# Designing a nanobody against an inorganic pyrophosphatase

The target is an inorganic pyrophosphatase from the Patescibacteria group.

Target sequence: MEIKIFIEIPKGSRQKYELNEETGQIELDRTIYGPVYFPFEYGYIKNTLADDGDPLDALILTNEATFPGCTVLARIIGMLVMEDESGIDNKILAVPVSKINPAYSHINDISDLTDYEKNLIKEFFEVYKRMEPNKWVKVEGFADKERAIKEVEKTKNNYEKI

Starting nanobody, numbered sequentially along the chain: QVQLVESGGGLVQAGGSLRLSCAASGRTFSNYSMGWFRQAQGKEREFVATILSDNGRTYYTNSVKGRFTISRDDATNTVYLQMNSLKPEDTAIYYCAAGRGKRLRSAYKPRFYDYWGQGTQVTVSS

All structures and binding changes described here are a computational model's predictions, not experimental observations.

Step 1. The edit is Arg105Gly, in the binder's CDR3 loop. The starting design cannot be placed reliably on the target, so the arginine's contacts are unknown. The edit is predicted to strengthen binding, and the variant becomes the parent, the design that further edits build on. Gly105 only grazes target Leu19 and Glu21, so the benefit probably comes from removing an ill-fitting arginine.

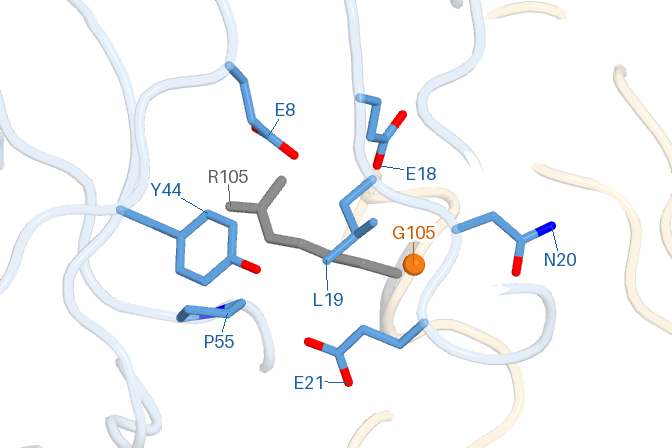
Arg105Gly near target Leu19 and Glu21, with the old side chain gray, the new residue orange and target residues blue. Here and below, any dashes link polar atoms that lie close in one sampled model; the description keeps to bonds found in a majority of the models.

Step 2. Asp54Ser + Arg111Leu alters CDR2 and CDR3. Binder Asp54 forms salt bridges with target Arg30 and Lys135 but lies near the acidic Asp29 and Glu85; binder Arg111 rests against target Tyr159 and Ile162. Predicted binding is about the same, and the parent stays. Both replacements make only faint contact. At position 54, lost attraction and relieved repulsion may cancel.

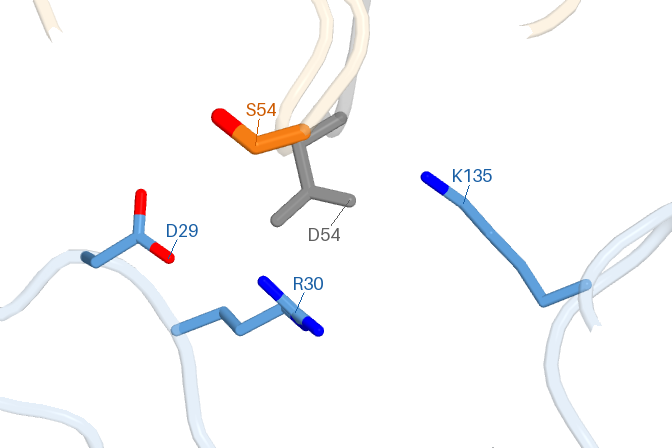
Asp54Ser beside target Asp29, Arg30 and Lys135.

Step 3. Asn55Arg replaces a CDR2 residue that hydrogen-bonds to target Asp29. The variant is expected to be a stronger binder and becomes the parent. Arg55 forms a salt bridge with target Asp29, hydrogen-bonds to its backbone and lies against Arg30. These contacts apparently outweigh repulsion from target Arg30 and Lys135.

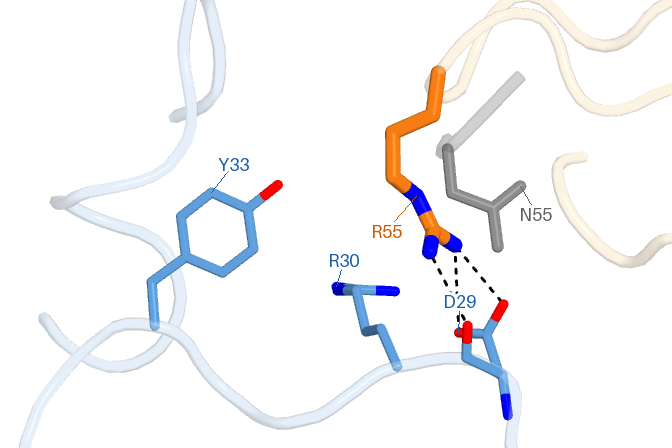
Asn55Arg with target Asp29, Arg30 and Tyr33.

Step 4. Arg103Tyr changes a CDR3 residue that pairs with target Glu8 and contacts Tyr44, Asp54 and Pro55. By the model, the variant is far less likely to bind, and it is dropped. No reliable pose emerges, so new contacts cannot be read, but this acidic patch plausibly favors a positive charge.

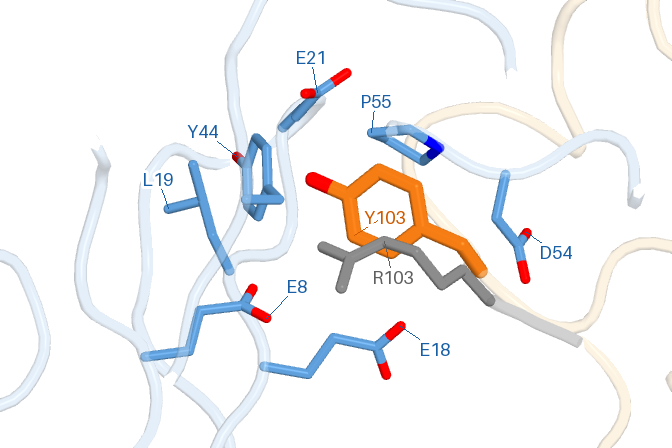
Arg103Tyr laid onto the parent's pose, near target Glu8, Tyr44, Asp54 and Pro55.

Step 5. Arg55Gly + Gly105Arg replaces the arginine contacting target Asp29 and Arg30 and the glycine brushing target Leu19 and Glu21. The pair is predicted to weaken binding greatly and is discarded. Again the binder has no dependable placement. Both earlier gains are presumably undone, though each edit's share is unknown.

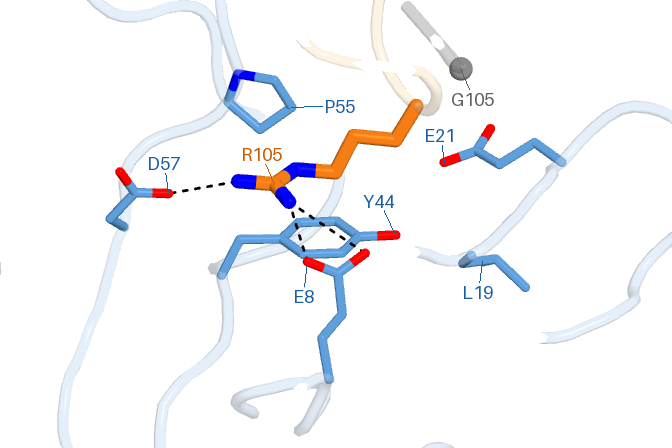
Gly105Arg with target Glu8, Leu19, Glu21 and Tyr44.

Step 6. Gly105His + Ser106Tyr enlarges two CDR3 residues in light contact: the glycine with target Leu19 and Glu21, the serine with target Gly53, Asp54 and Pro55. The result is expected to be a much stronger binder and is the new parent. His105 hydrogen-bonds to target Glu8 and nestles against Glu18, Tyr44 and Pro55. Tyr106 bonds to the backbone of target Thr48 and covers Leu49, Asp54, Pro55 and Tyr159. Polar rings can fill space while satisfying hydrogen bonds, which likely explains the gain, but the credit belongs to the pair.

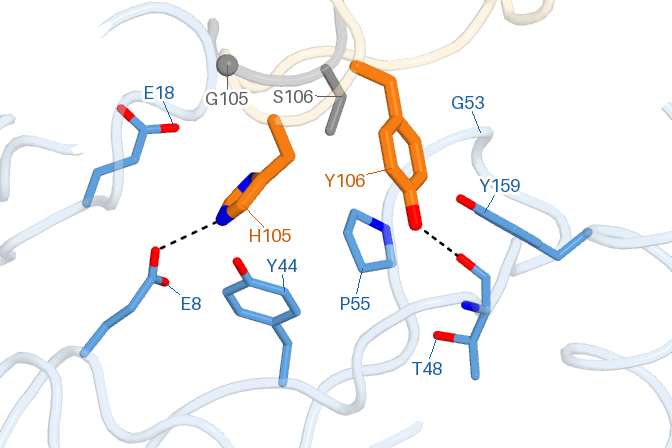
Gly105His + Ser106Tyr among target Glu8, Glu18, Tyr44, Thr48, Pro55 and Tyr159.

Step 7. Tyr108Glu replaces a CDR3 ring that leans on target Glu22. It is expected to reduce affinity sharply and is not kept. Glu108 finds no stable contact, the binder shifts, and CDR2 loses salt bridges to target Asp29 and Lys135. Lost packing and repulsion between the glutamates are likely causes.

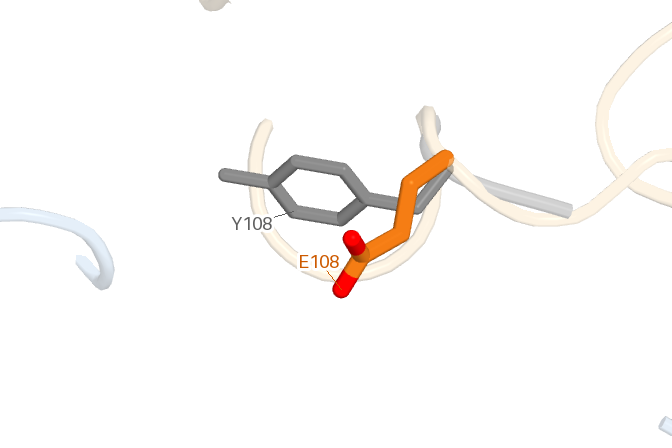
Tyr108Glu with the parent laid onto the new pose and no target residue near enough to draw.

Step 8. The edits are Asp54Glu + Arg111Trp. Binder Asp54 pairs with target Lys135, while binder Arg111 hydrogen-bonds to the backbone of target Tyr159 and Ile162. The variant is expected to be a much weaker binder, so the parent stands. Glu54 bridges to target Arg30 and Lys135 but approaches three acids: Asp29, Glu85 and Glu132. Trp111 touches target Leu49 and Ile162 without the backbone bonds. Either edit could be responsible.

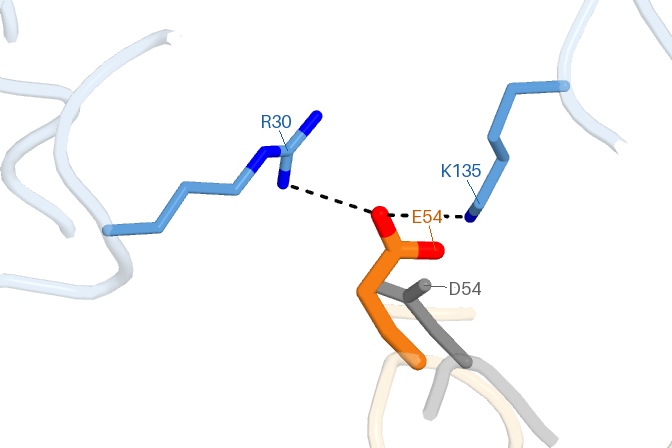
Asp54Glu near target Arg30 and Lys135.

Step 9. Lys109Pro changes a CDR3 residue that just reaches target Glu21. The edit is predicted to weaken binding severely and is set aside. Pro109 skims target Ile162, and the pose shifts. The lysine's slight contact does not explain the loss; proline may instead distort the loop by restricting its backbone.

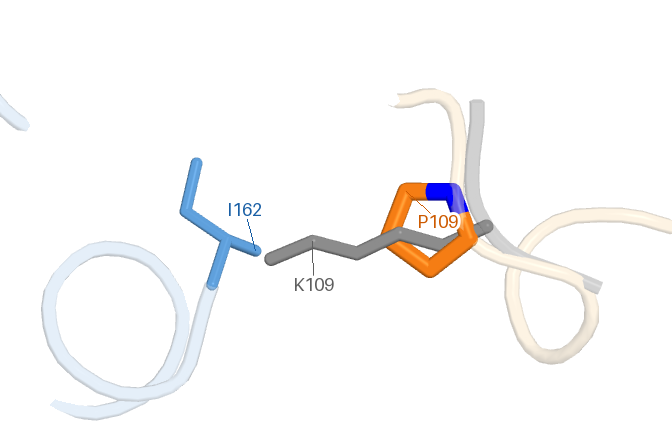
Lys109Pro near target Ile162, with the parent laid onto the new pose.

Step 10. Arg100Lys + Leu104Tyr lies within CDR3. Arg100 hydrogen-bonds to the backbone of target Asp51; Leu104 rests on target Asn20 and bonds through its own backbone to target Glu18. Expected affinity is essentially unchanged, and the parent remains. Lys100 preserves the bond to target Asp51. Tyr104 still covers target Asn20 and trades the Glu18 bond for one to Glu22, perhaps an even exchange.

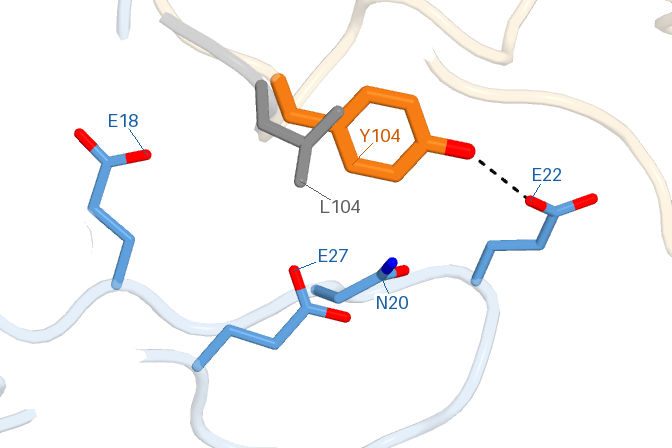
Leu104Tyr with target Glu18, Asn20, Glu22 and Glu27.

Step 11. Arg55Tyr + Leu104Ile replaces the arginine at target Asp29 and Arg30 and the leucine at target Glu18 and Asn20. By the model, the variant is about as likely to bind, and it is not adopted. Tyr55 packs against and hydrogen-bonds to target Arg30 and Glu132, while Ile104 stays on target Asn20. The ring's contacts and reduced repulsion may compensate for the missing salt bridge.

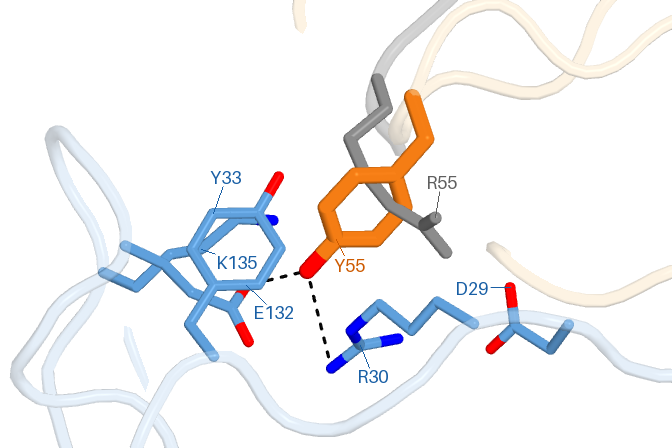
Arg55Tyr among target Asp29, Arg30, Glu132 and Lys135.

Step 12. Arg55Lys changes that same arginine, paired with target Asp29 and lying along Arg30, on its own. The edit is expected to reduce affinity greatly and is rejected. Lys55 keeps the salt bridge but loses the packing on target Arg30, and binder Arg103 and Leu104 lose bonds in a rearrangement of CDR3 contacts. Charge alone seems insufficient: arginine and tyrosine both offer a flat group to pack against the target, which lysine lacks.

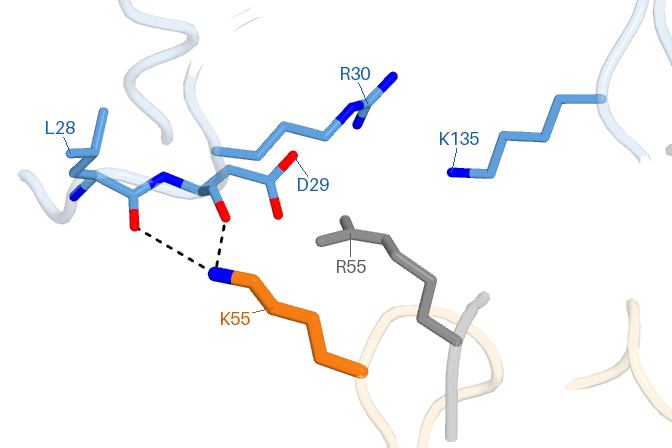
Arg55Lys beside target Leu28, Asp29, Arg30 and Lys135.

Step 13. Arg100Leu + Gly101Ser alters the arginine bonded to target Asp51 and a CDR3 glycine that skims target Asp52, Gly53 and Asp54. Predicted binding holds roughly steady, and the parent is retained. Leu100 makes little contact, Ser101 hydrogen-bonds to target Asp54, and binder Lys102 loses its salt bridge to target Asp84. Gains and losses appear to balance.

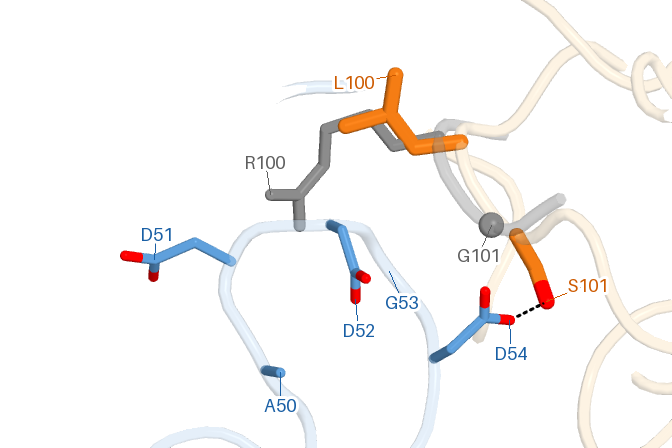
Arg100Leu + Gly101Ser along the target loop from Ala50 to Asp54.

Step 14. Gly99Arg adds a side chain at a CDR3 position with no consistent target contact. It is expected to enhance affinity and is carried forward. Arg99 forms a salt bridge with target Asp54, and binder Arg111 gains a hydrogen bond to target Tyr159. The added positive charge probably suits the aspartate-rich target loop.

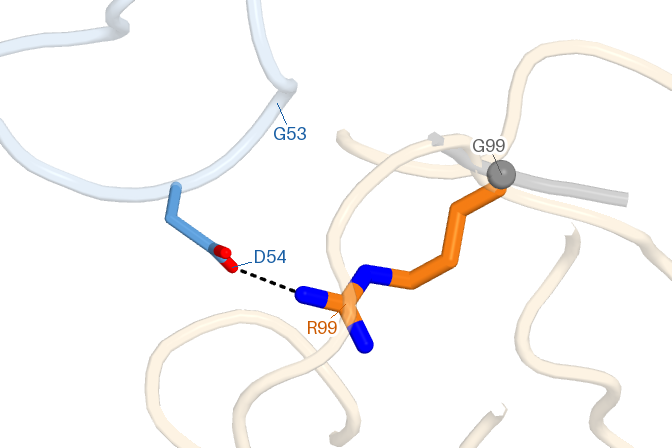
Gly99Arg next to target Gly53 and Asp54.

Step 15. Arg103Trp + Arg111Leu replaces two CDR3 arginines. Arg103 now pairs with target Asp54 and Asp57, and Arg111 hydrogen-bonds to target Tyr159 and Ile162. The variant is less likely to bind, by the model, and the parent stays. Trp103 still contacts target Asp54 but forms no salt bridges, and Leu111 merely rests on target Ile162. Step 4 points toward the lost charge at 103, although neither edit is isolated here.

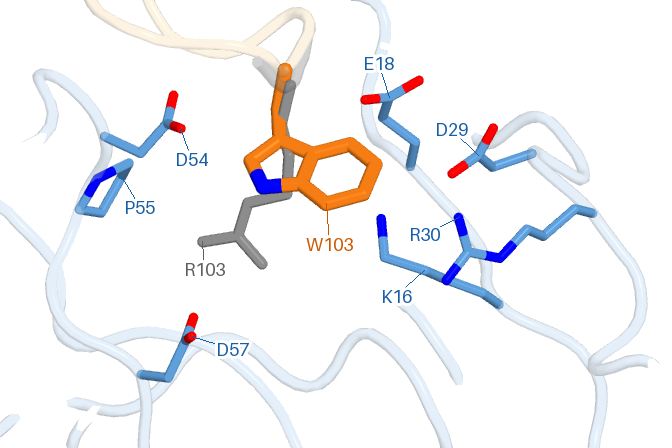
Arg103Trp with target Glu18, Asp54, Pro55 and Asp57.

Step 16. Tyr59His + Arg103Lys changes a CDR2 tyrosine that brushes target Glu18, Asn20 and Glu27, together with the arginine bridging target Asp54 and Asp57. The variant is expected to bind about equally well and does not replace the parent. His59 remains peripheral, while Lys103 keeps the salt bridge to target Asp57. This supports the inference that position 103 chiefly needs a positive charge.

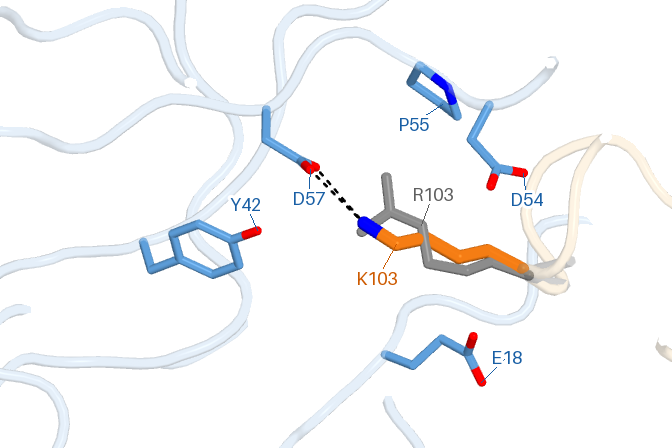
Arg103Lys near target Tyr42, Asp54, Pro55 and Asp57.

The best design overall comes from step 14. It carries Asn55Arg + Gly99Arg + Arg105His + Ser106Tyr, has a confidently modelled interface, and is expected to be a much stronger binder than the start.

Final sequence: QVQLVESGGGLVQAGGSLRLSCAASGRTFSNYSMGWFRQAQGKEREFVATILSDRGRTYYTNSVKGRFTISRDDATNTVYLQMNSLKPEDTAIYYCAARRGKRLHYAYKPRFYDYWGQGTQVTVSS

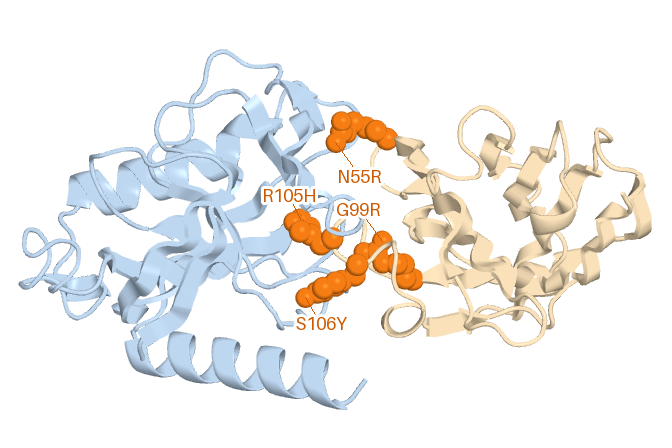
The whole final complex, with the target pale blue, the binder pale orange and side chains that differ from the start as orange spheres.

Against this largely acidic site, the predictions favor a CDR3 that combines positive charges with polar rings. Binder Arg99 meets target Asp54, binder Lys102 meets target Asp84 and Glu85, and arginine or lysine at 103 meets target Asp57. The binder's His105 and Tyr106 together supply packing and hydrogen bonds, its Tyr108 covers target Asn20 and Glu22, and its Arg111 and Phe112 lie on target Tyr159 and Ile162. In CDR2, Arg57 pairs with target Glu18 and Asp29, and position 55 appears to need a flat side chain, arginine or tyrosine, against target Arg30. Binder positions 59, 100 and 104 look tolerant of the replacements tried.

The predictions argue against lysine at 55, an uncharged aromatic at 103, arginine at 105, glutamate at 108, proline at 109 and the combination Asp54Glu + Arg111Trp. Even on an acidic surface, they favor positive charge only where the side chain's shape also fits.